Target: winged helix-turn-helix domain-containing protein from Ralstonia, possibly a single domain of it: MKTYNADGLRAYHKARREAAVKAMLDLLEASGEAGVTQAEISSITGASKRTVHRRLDELRDLGKVHIWTWRRVFKALVPVYRVGDGPDADRSVRKVADAEKEDAEAAARAEMRRRHEAWESKWRPHRDAAAAWITV

Starting minibinder: SRRRMAYLRLVYYIHLPPELFARLAREQGYSTSPKEFLKQFQALSDEEADRLVAAFKEAFSRELSQ

Co-folded model of the target and the binder:
């Protein structure tokens, strides 16, 4: 009678999971300084986002990967992963930096509008055309 | 970017069974050494790179669906 080999099946599944984790680490290493998102890993490997998330959490717990930065995709911030045991980037810090940049851009636009309106208030089209003719 | 994603897909494909990778690389006229293969890929134009990735994806899909 052949013995049912539950230990052999468990070892096979462990080896498969370890190979998938190694392949994902090599992918992350190849991504370099740019890093990768969960969605990019899911697209490349064909694994579900849930599976990718679980494996990234395991690798973070082991100090093999970390969240290097947060990337804006439309209106959402998504984590970008790199190889290494560095600290995870703080999502709230990125939100503050984005808000400050938006405020600075808004202030720059408001300043440009003020300059344009001031210029327009000093110049009247029909007068300027006539004045250019007269002062020549 | 599309080119960077194509590169990462090929890095993942190198983890296929070595015989499958080597056969696909040889069929496409590239080195069967993973390191040299990736170097050859980086020298391709974007159109050549897209065709290579598509060929690998199609061939790999066919082998797994047997």

Every structure and binding outcome here was predicted, not measured.

Round 1 replaced R with K at position 4 and L with I at position 8. The variant's affinity was estimated to be lower than that of the template, the best design so far. On the binder's first helix, R4 had made a salt bridge with target E40 and a hydrogen bond to the G35 backbone, while L8 had packed against target L27, A30, S31 and I44. The variant had no reliable pose, and either replacement could have been responsible.

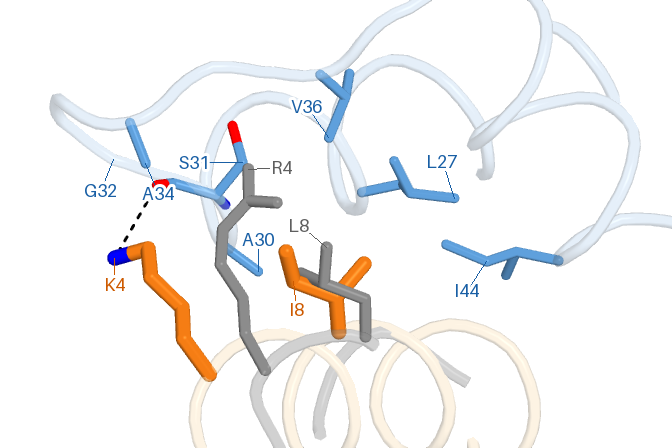
L to I at position 8 and R to K at position 4 near target L27, A30, S31 and I44, with old side chains gray, new ones orange and target residues blue. The close-ups each come from a single predicted structure, whose polar contacts are dashed; the text counts only contacts that most of the models share.

Round 2 changed L to Y at position 8 and H to R at position 15. According to the prediction, the pair made the binder worse at holding the target. H15, further along the same helix, had rested on target A23 and hydrogen-bonded to D26. Arginine could in principle pair with that aspartate, but no dependable pose emerged to show whether it did.

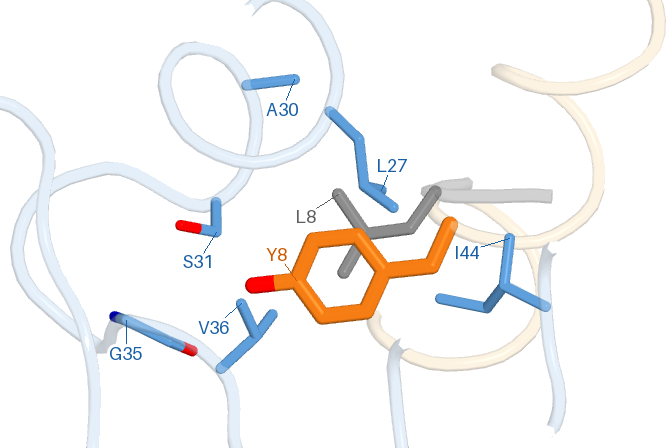
L to Y at position 8, overlaid on the earlier pose beside target L27, A30, S31 and I44.

Round 3 tried R to T at position 4 and M to F at position 5. Predicted recognition of the target was poorer than in the template. Threonine gave up the charge that had paired with target E40, and a rigid ring displaced the flexible methionine lying against E40 and I44. Either could have mattered, but the placement was too uncertain to tell.

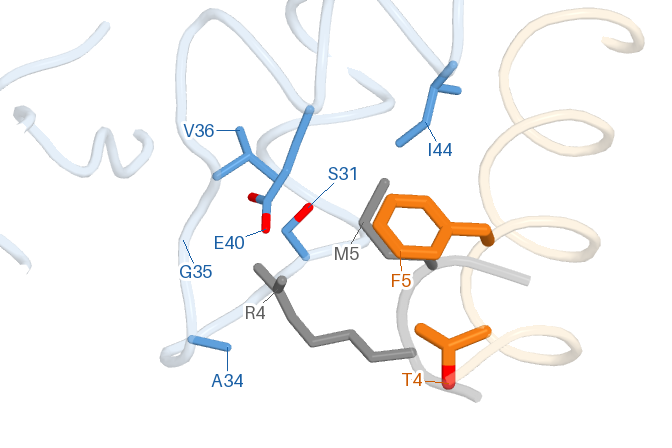
R to T at position 4 and M to F at position 5, near target G35, E40 and I44.

Round 4 made one replacement, L to F at position 8, and computed binding went down. The model could not dock this variant with confidence. Since both residues are hydrophobic, the patch formed by target L27, A30, S31 and I44 seemed to require leucine's size or shape as well.

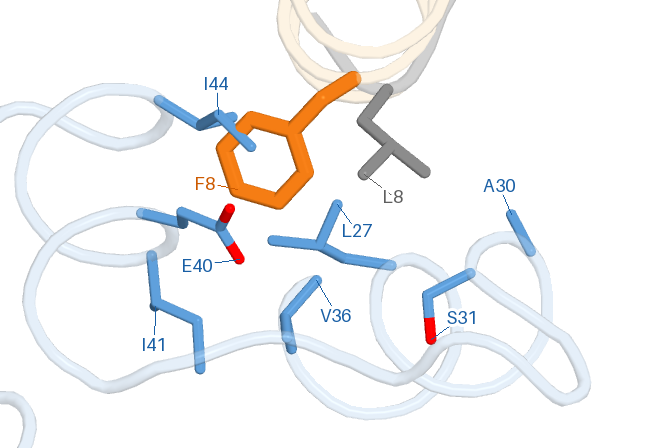
L to F at position 8, superposed on the earlier pose near target L27, A30, S31 and I44.

Round 5, L to T at position 8 with R to Q at position 9, was predicted to weaken binding. R9, also on the first helix, had hydrogen-bonded to the side chain and backbone of target S43 and leaned on I44. The smaller, polar threonine and the shorter glutamine may each have covered less of the target, though no firm pose was available to check.

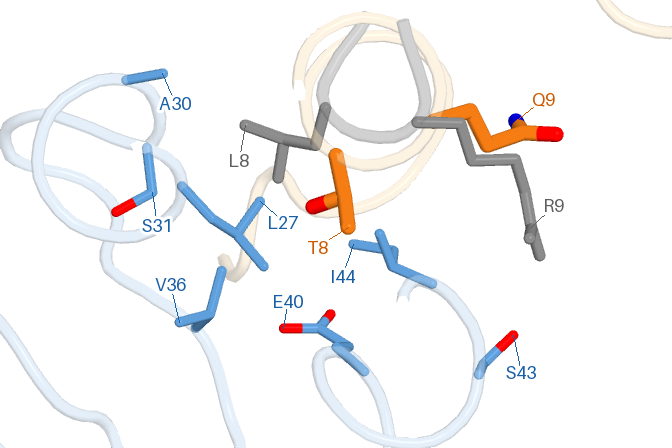
L to T at position 8 and R to Q at position 9, placed on the earlier pose near target L27, S43 and I44.

Round 6 combined L to F at position 10 with E to A at position 47, and was logged as probably a better binder in the prediction. Neither position, on the first and fourth helices respectively, touched the target consistently before or after, so the contacts did not explain the gain. Both replacements were carried into the template.

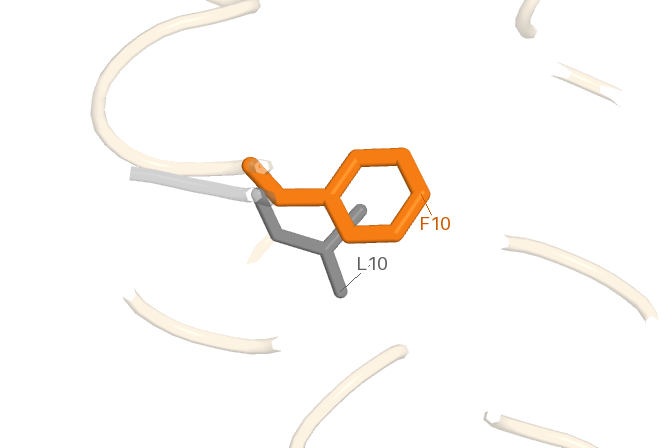
L to F at position 10, with no target residue close enough to draw.

Round 7 paired L to F at position 8 with S to A at position 61. Affinity was estimated to be far below the new template's, and no credible pose was found. S61, on the fourth helix, had made no steady target contact. Suspicion fell on F8, which had already hurt on its own in round 4.

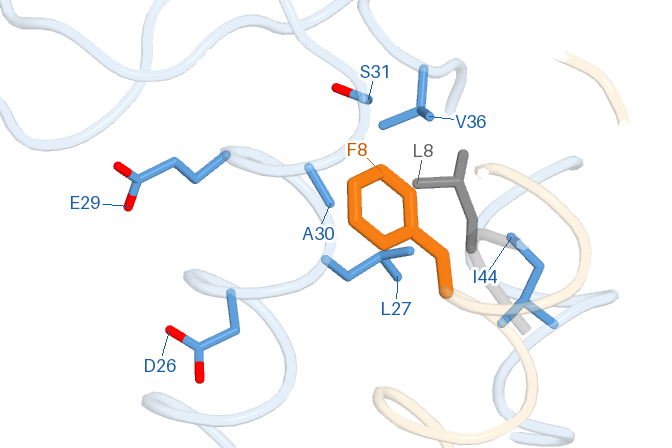
L to F at position 8, overlaid on the earlier pose near target L27, A30, S31 and I44.

Round 8 changed R to Q at position 9 and Y to I at position 12. By the prediction, the binder became worse at holding the target. R9 had hydrogen-bonded to target S43 and the I44 backbone, and the ring of Y12, a helical turn away, had covered target A23, I44 and T45. Both new side chains had less reach, a possible reason why the pose became uncertain.

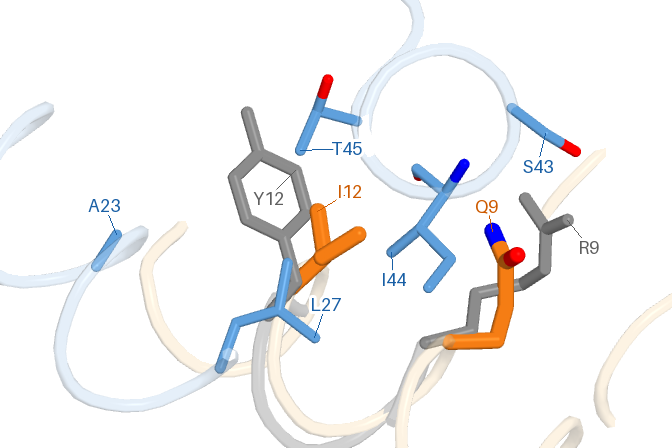
Y to I at position 12 and R to Q at position 9, set on the earlier pose near target A23, S43, I44 and T45.

Round 9 replaced P with L at position 17. Modelled recognition of the target was greatly improved over the template. This loop position, just past the first helix, made no steady target contact with either residue, but the binder's pose shifted. Y12 gained packing against target M24 and L27, and binder L16 against target A20. The hydrogen bonds from R9 to the target's S43 side chain and from H15 to target D26 were lost. Removing proline's backbone constraint may have let the helix settle more closely onto the hydrophobic surface. This variant became the template.

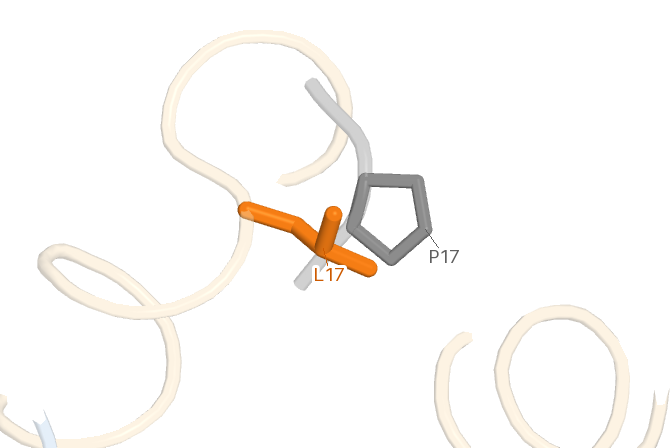
P to L at position 17, with no target residue near enough to show.

Round 10 changed L to D at position 8, and computed binding fell sharply. In the shifted pose, L8 had sat against target A30, S31 and I44. The variant had no trustworthy pose, consistent with the cost of pressing a carboxylate onto a largely nonpolar patch.

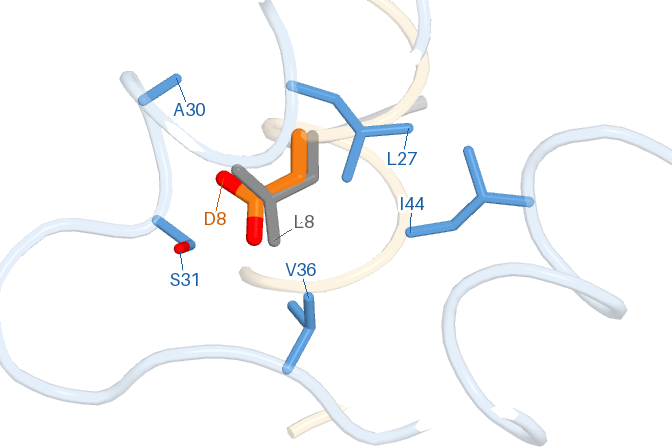
L to D at position 8, superposed on the earlier pose beside target A30, S31 and I44.

Round 11, R to S at position 9, was predicted to weaken binding greatly. R9 had hydrogen-bonded to the backbone of target S43 and I44 and packed against I44, whereas serine only grazed I44. Binder Y13 picked up a hydrogen bond to the target's T45 backbone and H15 regained its bond to target D26, but these did not compensate. Arginine's reach and its several hydrogen-bond donors probably suited the backbone carbonyls at the end of this target helix.

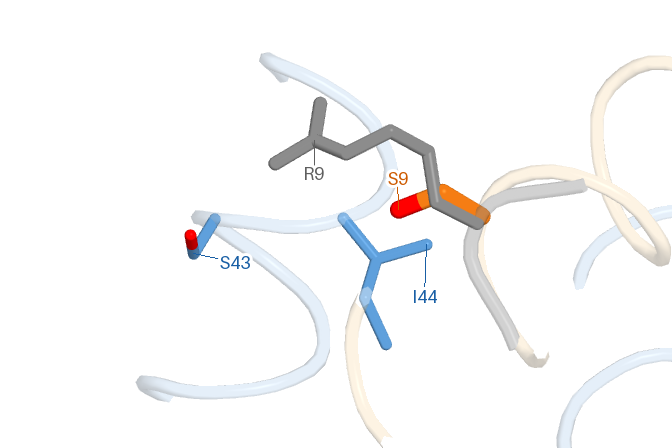
R to S at position 9, next to target S43 and I44.

Round 12 combined Y to Q at position 12 with Q to Y at position 66, and the prediction marked it as probably a much worse binder. Y12 had spanned target A23, M24, L27, I44 and T45, while Q66, the binder's last residue, had only brushed target R16. Losing the ring at position 12 was the likelier cause, although the paired replacements and an unresolved pose left that open.

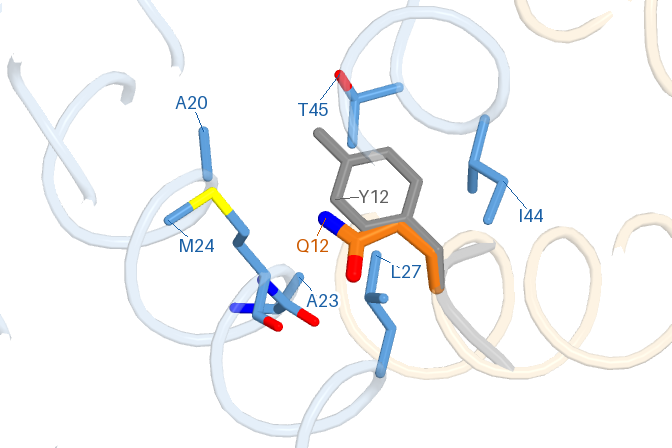
Y to Q at position 12, overlaid on the earlier pose among target A23, M24, L27, I44 and T45.

Round 13 tried R to Q at position 9 and Y to W at position 12. Estimated affinity was far lower than the template's. In a shifted pose, Q9 still packed on target I44 and bonded to its backbone, but missed S43. W12 retained target A23, M24, I44 and T45 but lost L27, and binder L16 came away from target A23. The larger ring may have unseated the helix, though its effect could not be separated from that of Q9.

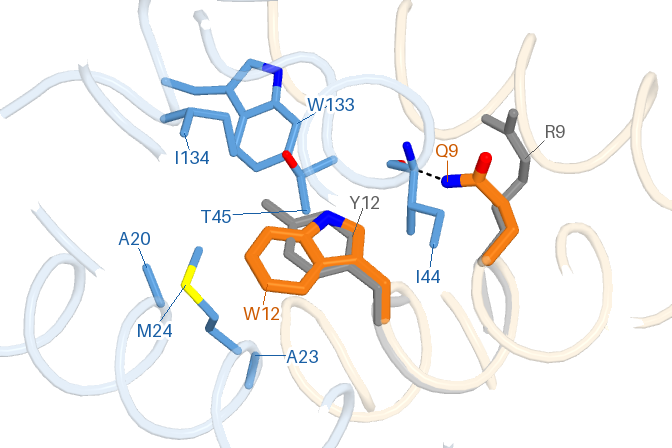
Y to W at position 12 and R to Q at position 9, with the old binder laid onto the new pose near target A23, M24, I44 and T45.

Round 14 changed M to L at position 5 and L to K at position 8. According to the prediction, the binder held the target far less well. M5 had rested against target E40, and L8 against A30, S31 and I44. With no settled pose, neither replacement could be singled out, but a charge at position 8 had also been costly in round 10.

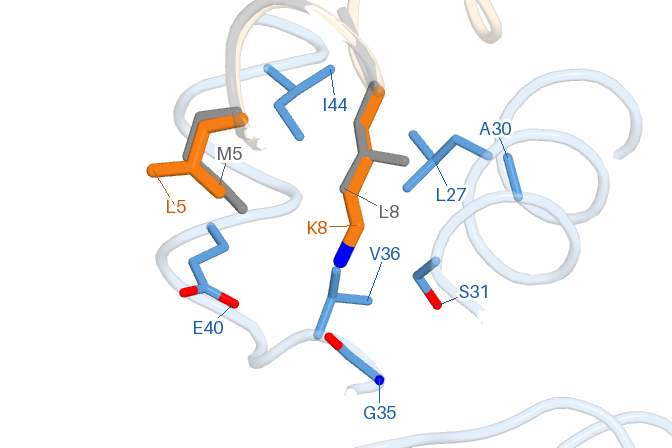
L to K at position 8 and M to L at position 5, placed on the earlier pose near target A30, S31, E40 and I44.

Round 15 reverted F to L at position 10. Predicted recognition was about equal to the template's, and neither residue contacted the target steadily. The phenylalanine from round 6 therefore appeared dispensable by this stage, although the template kept it.

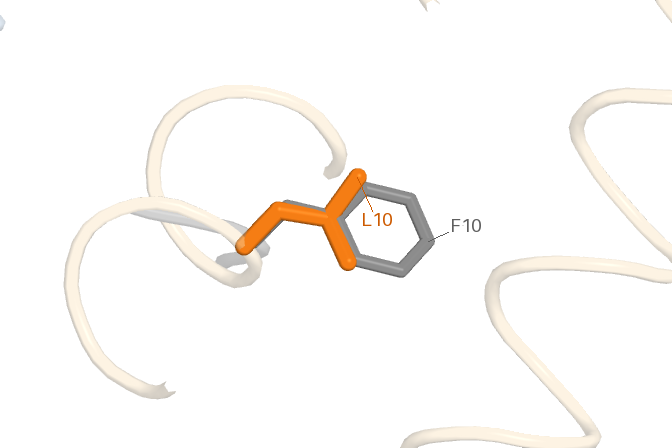
F to L at position 10, with no target residue within drawing range.

Round 16 replaced L with F at position 16, and computed binding stayed about level. At the end of the first helix, leucine had packed on target A20 and A23; phenylalanine lay against target R16, A19 and A20 instead. It seemed to trade one stretch of the target helix for a comparable one, and the template retained leucine.

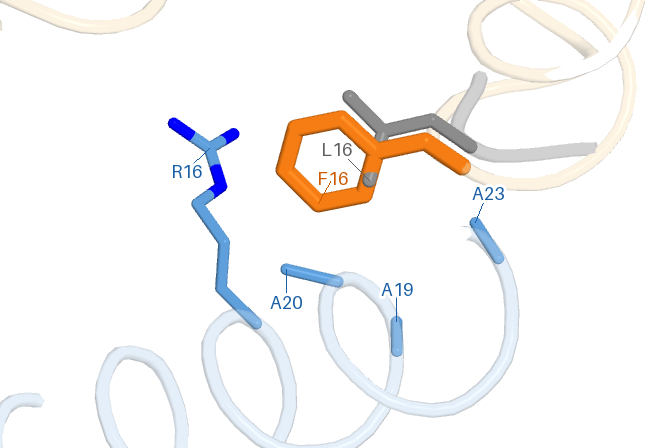
L to F at position 16, beside target R16, A19, A20 and A23.

Round 17, V to I at position 11, was predicted to leave binding essentially unchanged. Both branched side chains packed against target A30 from the first helix, and isoleucine's extra carbon found no new partner. Valine stayed in the template.

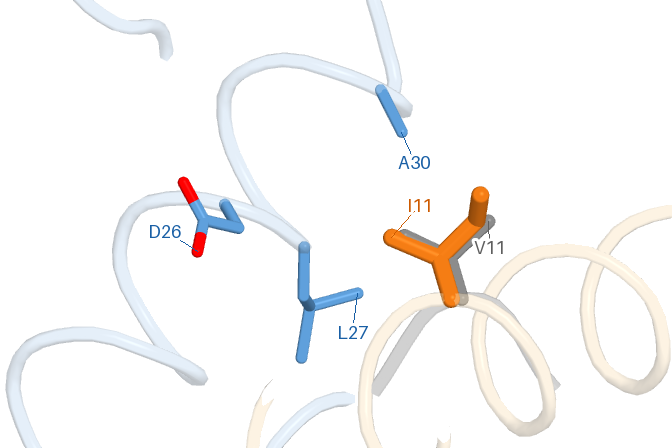
V to I at position 11, near target D26, L27 and A30.

Round 18 changed Y to L at position 12, and was logged from the prediction as probably a much worse binder. The model no longer placed the binder reliably. This single replacement suggested that hydrophobicity alone was insufficient, and that tyrosine's long, flat side chain was needed to bridge target A23, M24 and L27 on one helix and I44 and T45 on another.

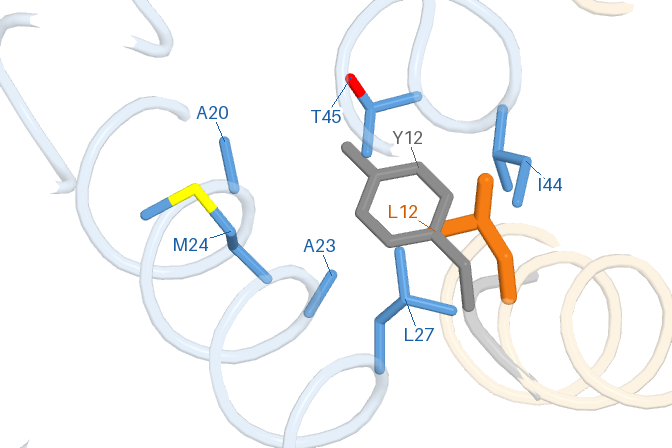
Y to L at position 12, among target A23, M24, L27, I44 and T45.

Round 19 paired R to Y at position 9 with Y to I at position 12. Affinity was estimated to be far lower than the template's, with no convincing pose. The pair removed both the arginine that bonded to the target's S43 and I44 backbone and the ring packed beside it. Replacements at each position had already been damaging alone, so both may have contributed.

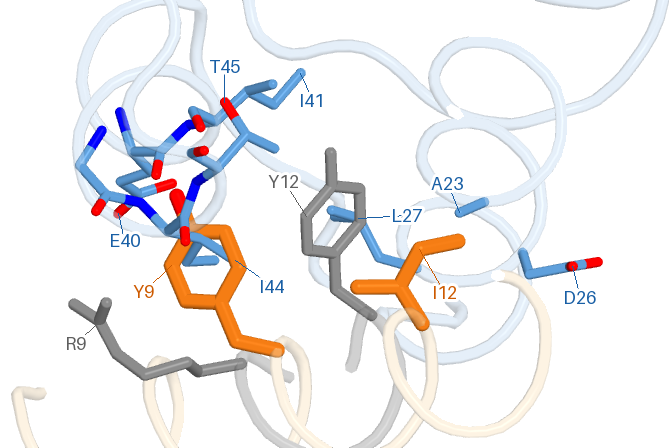
Y to I at position 12 and R to Y at position 9, overlaid on the earlier pose near target A23, L27, S43, I44 and T45.

The best design overall came from round 9 and carried L to F at position 10, P to L at position 17 and E to A at position 47. It was predicted to bind far better than the start, with a confidently modelled interface.

Final sequence: SRRRMAYLRFVYYIHLLPELFARLAREQGYSTSPKEFLKQFQALSDAEADRLVAAFKEAFSRELSQ

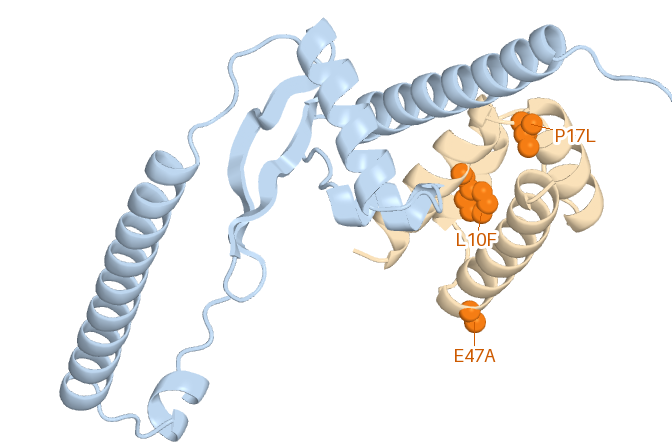
The whole final complex, with the target pale blue, the binder pale orange and the side chains that differ from the start as orange spheres.

The predictions favored a single binder helix lying across two target helices, with positions 8, 9 and 12 at the heart of the interface. They preferred leucine at position 8 against target A30, S31 and I44, arginine at position 9 to reach the target's S43 and I44 backbone, and tyrosine at position 12 to span target A23, M24, L27, I44 and T45. Every variant that altered one of these fared worse. The clearest things to avoid were an aromatic or charged residue at position 8, a short side chain at position 9 and loss of the ring at position 12.

Around that core, position 11 accepted valine or isoleucine against target A30, and position 16 accepted leucine or phenylalanine near target A20. Binder R4 by target G35, M5 on target E40, and H15 on target A23 and D26 completed the interface; they were replaced only in pairs, so their individual needs remained unknown. Beyond the contact surface, the predictions strongly favored leucine over proline at position 17, apparently because it allowed broader hydrophobic packing, even at the price of some hydrogen bonds.